# A minibinder interface with thioredoxin

The target was thioredoxin from Eubacteriales.

Target sequence: MLTELTNQNYNEVFSTEKPLVVEFYSPTCTHCKRTEAGLNEVAEEQGENVVIAKCDITANPALAQQYDVTQLPTLLFIKNGDIREKLVGFTHKLIIAENIKKLV

Starting minibinder sequence: GDEEEEKLEDVKSYIKYLAKKYAEKKGIKIENLEKIDKEALKERVDLLKNIKKEDISKENYEIFKKLSKDSDEEDIKKLLKYLDEKFEN

Modelled complex:
């Protein structure tokens, strides 16, 4: 299960030293559901080696604005607070895994 | 049906990713990189037909080949043929 990112836990989630992946999504976004399925598979495969979170932009519009999220889904690949990659639209699990590997 | 549409979206996702990485490596500007329509697919395929063997890892080629092998899309088939010629030695 992916961690739900909100303003309440933002600092905790972003403080990780592990690779961090954040999906920005909405409940009605079909491509988000397919991307999230791939994220769940990667999370199971990687276990404790990565933090994977998701953020509902309808519930957290300020976070979406902060990261300039204009299309869904948007994936951010983050290490030590630095955004290393931003991918927009449906993203296949093999691409997700490759970009996590680059953060190690 | 839905399975074939998902396979096409898988391939399009990977082509978009490869085009992005190649353009970044070469300093090439791609407008509307986030678009997923048919014109965007053709532009990405046309861009990737300039790729050389050293510009793409063997791993990324194999992933693309796996995703695109059964595609009916002409532009995708042409790209696969082009890349096969670069790696089939």
């Amino acid at each position: 299960m992916l961690t739900e990112l909100t303003n309440q836990n933002y600092n905790e989630v972003f403080s990780t030293e592990k690779p961090l992946v954040v999906e920005f999504y909405s409940p009605t976004c079909t491509h988000c559901k397919r991307t999230e399925a791939g994220l769940n598979e990667v999370a199971e495969e990687q276990g404790e080696n990565v933090v994977i979170a998701k953020c509902d932009i309808t519930a957290n519009p300020a976070l979406a604005q902060q990261y300039d999220v204009t299309q869904l889904p948007t994936l951010l690949f983050i290490k030590n607070g630095d955004i290393r990659e931003k991918l927009v639209g449906f993203t296949h699990k093999l691409i997700i895994a490759e970009n996590i590997k680059k953060l190690v | 049906g839905d399975e074939e549409e998902e396979k096409l979206e898988d391939v399009k996702s990977y082509i978009k990713y490869l085009a992005k990485k190649y353009a970044e490596k070469k300093g090439i500007k791609i407008e509307n990189l986030e678009k997923i329509d048919k014109e965007a697919l053709k532009e990405r395929v046309d861009l990737l037909k300039n790729i050389k063997k050293e510009d793409i890892s063997k791993e990324n080629y194999e992933i693309f080949k796996k995703l695109s092998k059964d595609s009916d899309e002409e532009d995708i088939k042409k790209l696969l043929k082009y890349l096969d010629e670069k790696f089939e030695n």

All structures and outcomes described here were computed predictions, and none was checked by experiment.

## Contact positions on binder helices 1 and 3

The first variant changed the binder's Glu6 to Pro, and its predicted grip on the target was much looser than that of the starting design. Glu6, in helix 1, had rested against target Arg34, and the variant could not be placed on the target with confidence. Proline lacks a backbone amide hydrogen, so it may have distorted the helix as well as removing an acid from beside the arginine. The starting design remained the running best.

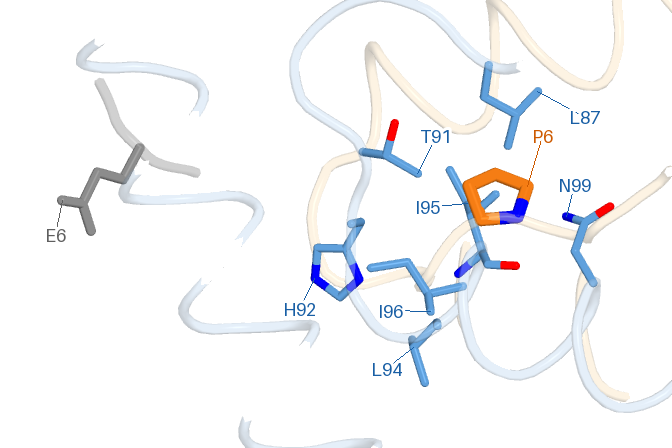
Glu6 to Pro, overlaid on the earlier pose near target His92, Leu94 and Ile95, with the old side chain in gray, the new one in orange and target residues in blue. Dashes in these pictures mark polar contacts in a single prediction; the description keeps to bonds found in a majority of the models.

All told, the Leu67 to Ala variant was predicted to bind more weakly. Binder Leu67, in helix 3, had only grazed target His92, and with alanine there no reliable binding arrangement emerged. So light a contact hardly explained the loss, though the leucine may also have supported the binder's own fold. The mutation was dropped.

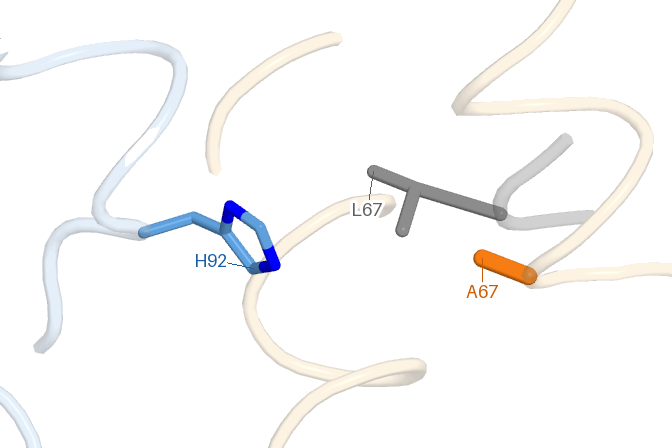
Leu67 to Ala, overlaid on the earlier pose, with target His92.

Tyr17 to Glu seemed to hurt predicted binding badly. This helix 1 tyrosine had lain against target Leu87, Ile95 and Glu98 and formed hydrogen bonds with Glu98, Asn99 and Lys102. The variant's position on the target was uncertain. Glutamate probably could not replace a ring that covered nonpolar surface while offering a hydroxyl to polar neighbours, and it would have brought negative charge close to Glu98. The tyrosine stayed.

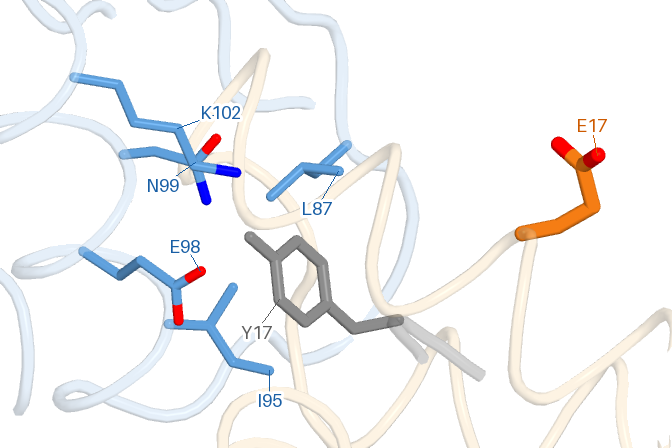
Tyr17 to Glu, overlaid on the earlier pose, with target Leu87, Ile95, Glu98, Asn99 and Lys102.

With Lys20 changed to Arg, the modelled grip was far looser than the running best's. Further along helix 1, Lys20 had formed a salt bridge with target Glu85 and leaned on Leu87, both in a strand. Arginine preserved the charge, yet the model found no convincing placement, which suggested that lysine's slender shape mattered too. The mutation was discarded.

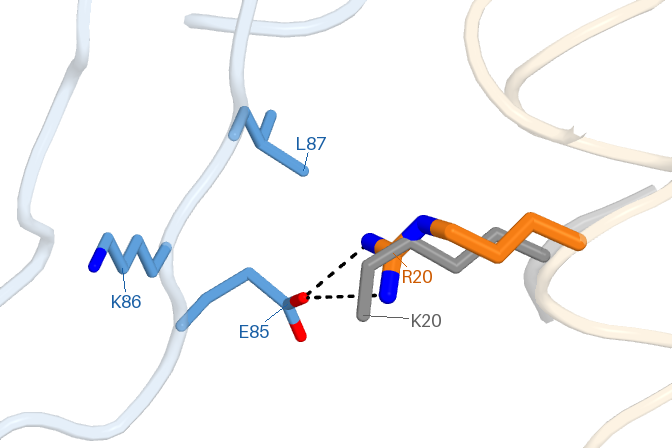
Lys20 to Arg, with target Glu85, Lys86 and Leu87.

Overall, the Tyr14 to Arg variant was expected to bind much more weakly. The ring of binder Tyr14, in helix 1, had covered target Ile95, whereas the variant had no well-defined docking position. A flexible, charged side chain was presumably a poor partner for that nonpolar spot, and Tyr14 was retained.

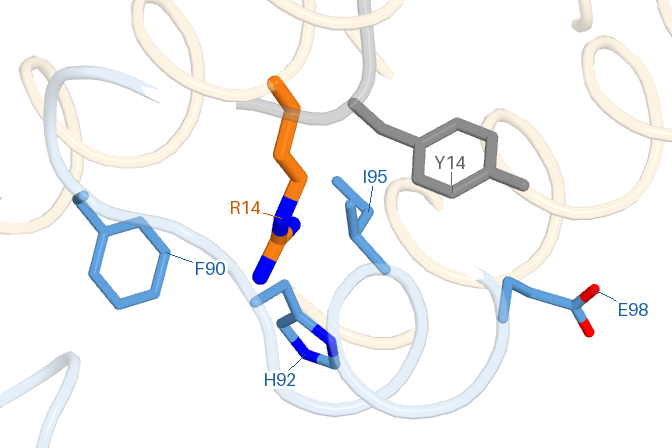
Tyr14 to Arg, with target Phe90, His92, Ile95 and Glu98.

Glu9 to Thr appeared to do considerable harm to predicted binding. From helix 1, Glu9 had only brushed target His31, Arg34 and Phe90, but without it the complex could not be modelled confidently. Threonine is shorter, uncharged and less suited to helices, and any of these traits could have contributed. The starting design was still the running best.

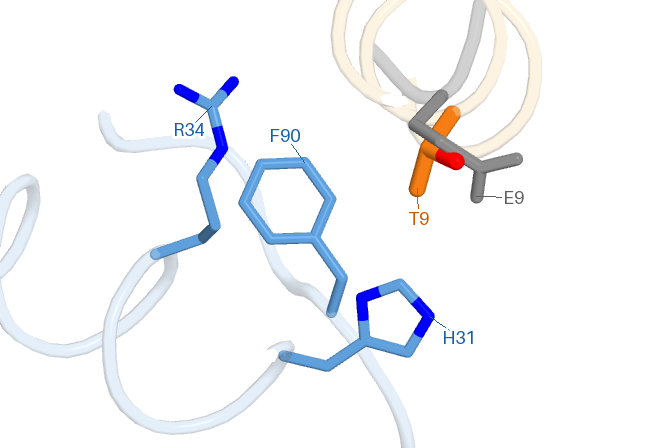
Glu9 to Thr, with target His31, Arg34 and Phe90.

## The binder loop and other sites around the interface

A variant combining Glu6 to Gln, Glu34 to Arg and Ile36 to Leu had a much looser predicted grip. Binder Glu6 had touched target Arg34, while in the binder's loop Glu34 had sat against target Val88 and Ile36 had skimmed His31. No dependable arrangement was found for the variant. Losing acids and adding an arginine may have suited the target poorly, but the mutations could not be judged separately, and none was kept.

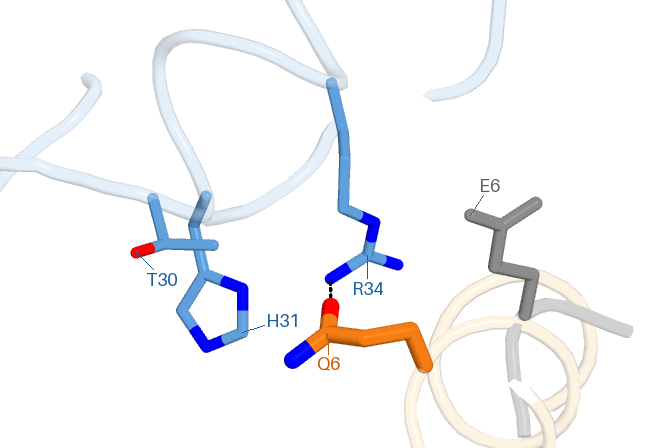
Glu6 to Gln, with target Thr30, His31 and Arg34.

On balance, the Ile36 to Asp variant was predicted to bind much more strongly. Both the old and the new loop side chain made only glancing contact with target His31, so direct contacts did not explain the gain. Aspartate may have favored a useful loop shape, or added helpful negative charge on the side facing target His31 and Arg34. This variant became the running best.

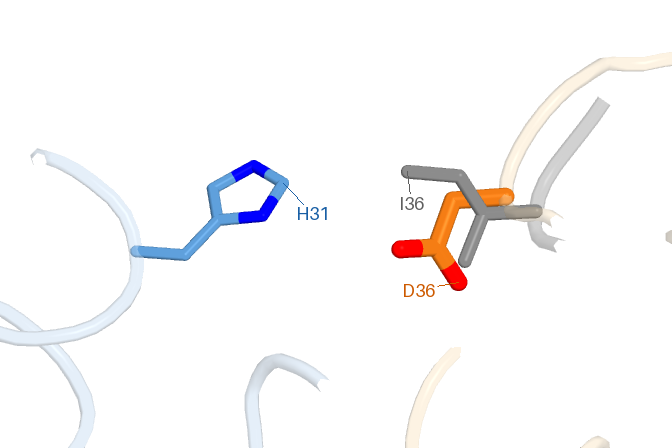
Ile36 to Asp, with target His31.

Together, Lys16 to Arg, Glu34 to Tyr and Asn60 to Gln seemed to help predicted binding. In helix 1, Lys16 had hydrogen-bonded to the backbone of target Val88, and arginine reached the backbone of Phe90 as well, as its broad guanidinium group can. In the running best, binder Glu34 had hydrogen-bonded to target Gln71 and touched both Gln71 and Val88; tyrosine simply rested on Gln71. In helix 3, Gln60 preserved the hydrogen bond that Asn60 had made to target Glu98, and the unchanged binder Tyr14 gained one to the same residue. No mutation could be credited alone, and all three joined Asp36 in the new running best.

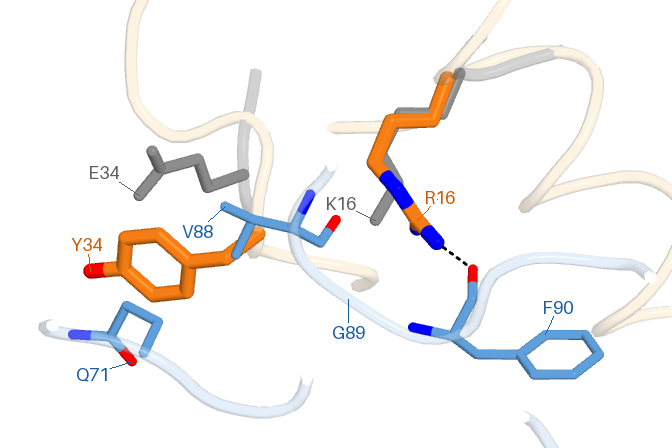
Lys16 to Arg and Glu34 to Tyr, with target Gln71, Val88, Gly89 and Phe90.

After Leu33 was changed to Phe, the computed grip was about as tight as before. Neither side chain at this binder loop position made lasting contact with the target, which probably explained the indifference. The neighbouring Tyr34 picked up a contact with target Val88, to no evident benefit, and the mutation was not carried forward.

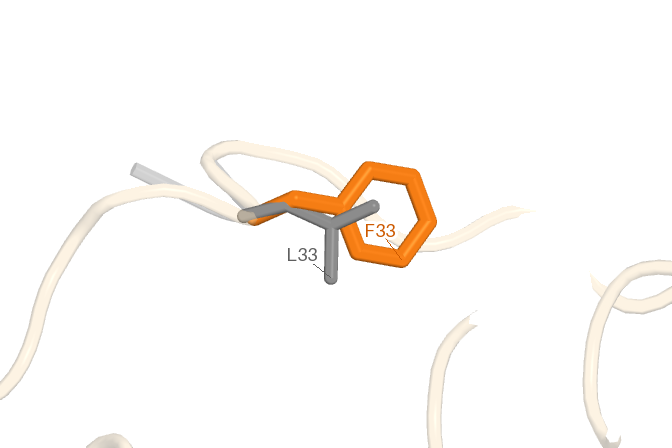
Leu33 to Phe, with no target residue near enough to be drawn.

## Helix 1 and its surroundings

Taken as a whole, the variant with Asp10 to Glu, Lys20 to Glu and Tyr34 to Leu was predicted to bind far more weakly. Binder Asp10 had formed a salt bridge with target Arg34 and pressed against His92, Lys20 had paired with Glu85 and touched Leu87, and Tyr34 had lain on Gln71. The variant did not settle into a trustworthy position. Repulsion between the new Glu20 and target Glu85 was a plausible cause, although the longer acid at position 10 or the lost ring at 34 could have shared the blame. The running best was unchanged.

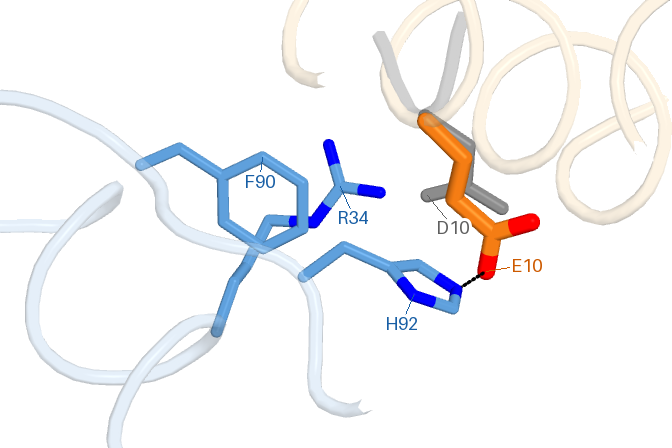
Asp10 to Glu, with target Arg34, Phe90 and His92.

The combination of Glu9 to Val, Arg16 to Ile and Ile63 to Leu appeared very damaging to predicted binding. Binder Glu9 had rested on target Phe90, Arg16 had bonded to the backbone of Val88 and Phe90, and Ile63 in helix 3 had met Leu94. How the variant would sit was unclear. An isoleucine side chain cannot donate hydrogen bonds, and both valine and isoleucine branch close to the backbone, which may have strained helix 1. The individual effects were unresolved, and the set was dropped.

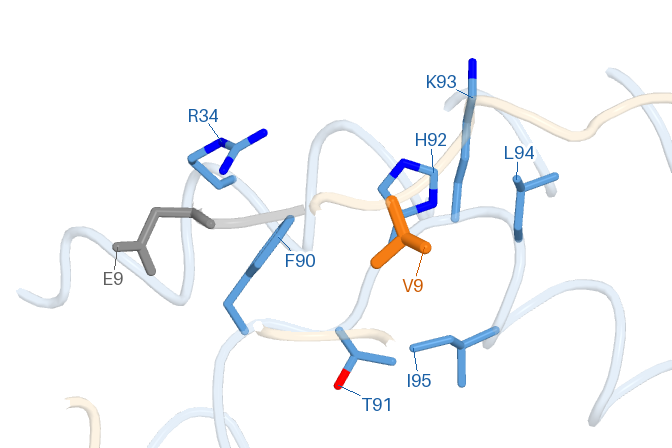
Glu9 to Val, overlaid on the earlier pose, with target residues including Arg34, Phe90 and His92.

The Lys20 to Trp variant's modelled grip was much looser than before. Tryptophan still touched target Leu87 and also reached Lys86, but the salt bridge to Glu85 was gone. Read alongside the arginine result, this suggested that the site needed both a positive charge and a slim side chain. Lys20 stayed.

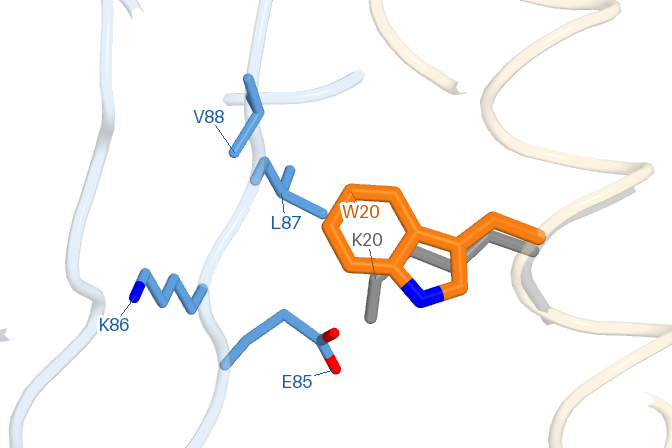
Lys20 to Trp, with target Glu85, Lys86, Leu87 and Val88.

All told, the Val11 to Ala variant was expected to bind more strongly. Neither residue at this helix 1 position had a persistent target contact, but binder Leu67 now settled against target His92. The effect was probably indirect: alanine favors helices more than valine does, and its smaller size may have let the binder's helices shift. The variant became the running best.

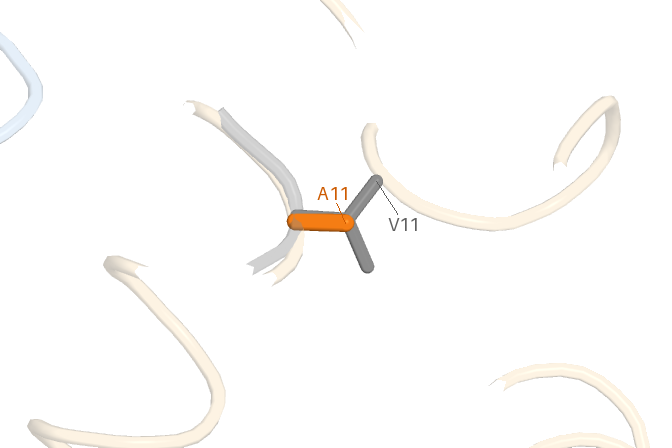
Val11 to Ala, with no target residue within drawing range.

Glu9 to Lys seemed to hurt predicted binding. In the running best, binder Glu9 had formed a salt bridge with target Arg34 and lain against Phe90. Lysine preserved only the Phe90 contact, while binder Glu6 gained a salt bridge and a backbone hydrogen bond with Arg34. That evidently did not make up the difference. As with threonine and valine here, the missing negative charge may have mattered, and Glu9 was kept.

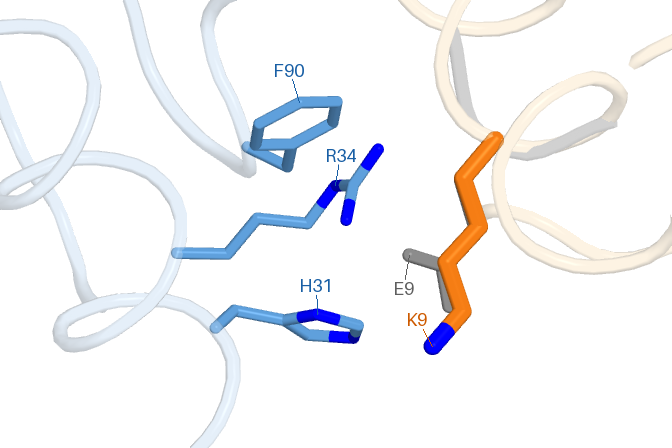
Glu9 to Lys, with target His31, Arg34 and Phe90.

With Tyr17 changed to His, the predicted grip was far looser. Binder Tyr17 had nestled against target Leu87, Ile95, Glu98 and Asn99, with hydrogen bonds to Glu98, Asn99 and Lys102, whereas the variant could not be positioned reliably. Histidine is aromatic and can form hydrogen bonds, but like glutamate it probably lacked the reach and nonpolar surface to serve both groups of neighbours. The mutation was discarded.

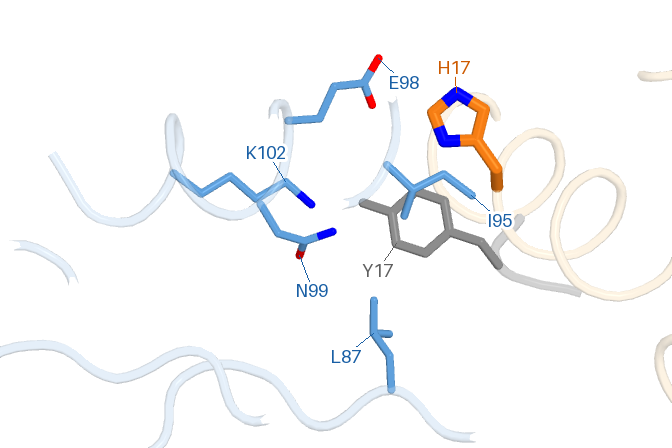
Tyr17 to His, with target Leu87, Ile95, Glu98, Asn99 and Lys102.

## The overall best design

The best design was the Val11 to Ala variant, which also carried Lys16 to Arg, Glu34 to Tyr, Ile36 to Asp and Asn60 to Gln. Its interface was modelled with confidence, and it was predicted to bind much more strongly than the starting design.

Final sequence: GDEEEEKLEDAKSYIRYLAKKYAEKKGIKIENLYKDDKEALKERVDLLKNIKKEDISKEQYEIFKKLSKDSDEEDIKKLLKYLDEKFEN

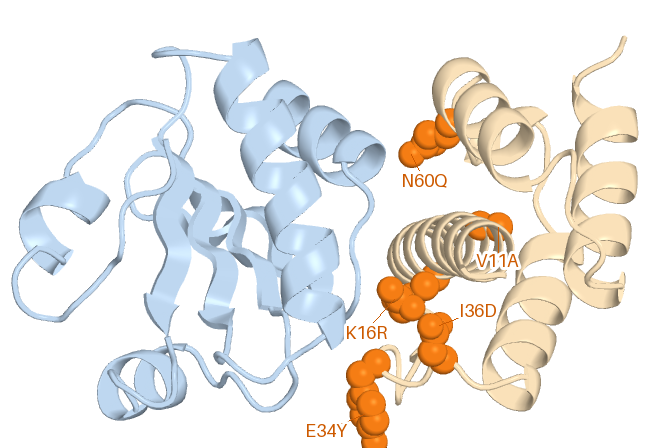
The whole final complex, with the target in pale blue, the binder in pale orange and the side chains that differ from the start as orange spheres.

## What the target wanted from a binder

The predictions favored an interface carried by binder helix 1. They preferred tyrosine at position 17, bridging target Leu87 and Ile95 and the polar Glu98, Asn99 and Lys102, and at position 14, against Ile95 and Glu98. They also favored lysine at 20, opposite target Glu85, and acids near target Arg34, where binder Glu9 and Asp10 formed salt bridges and Glu6 lay alongside.

In the best model, binder Ser13 bonded to the target backbone at Phe90 and His92, and Arg16 did so at Val88 and Phe90, making hydrogen-bonding side chains a natural fit there. Helix 3 added Gln60 against target Glu98 and the nonpolar Ile63 and Leu67 against Leu94 and His92, while loop residue Tyr34 covered Gln71. Arg16, Tyr34 and Gln60 were supported only as a group, and Ser13 was never varied. Asp36 and Ala11 each improved predicted binding despite little or no target contact.

The predictions argued against proline at binder position 6, giving up the acid at 9, replacing either interface tyrosine in helix 1, putting a bulkier residue at 20, even a positive one, and trimming Leu67 to alanine.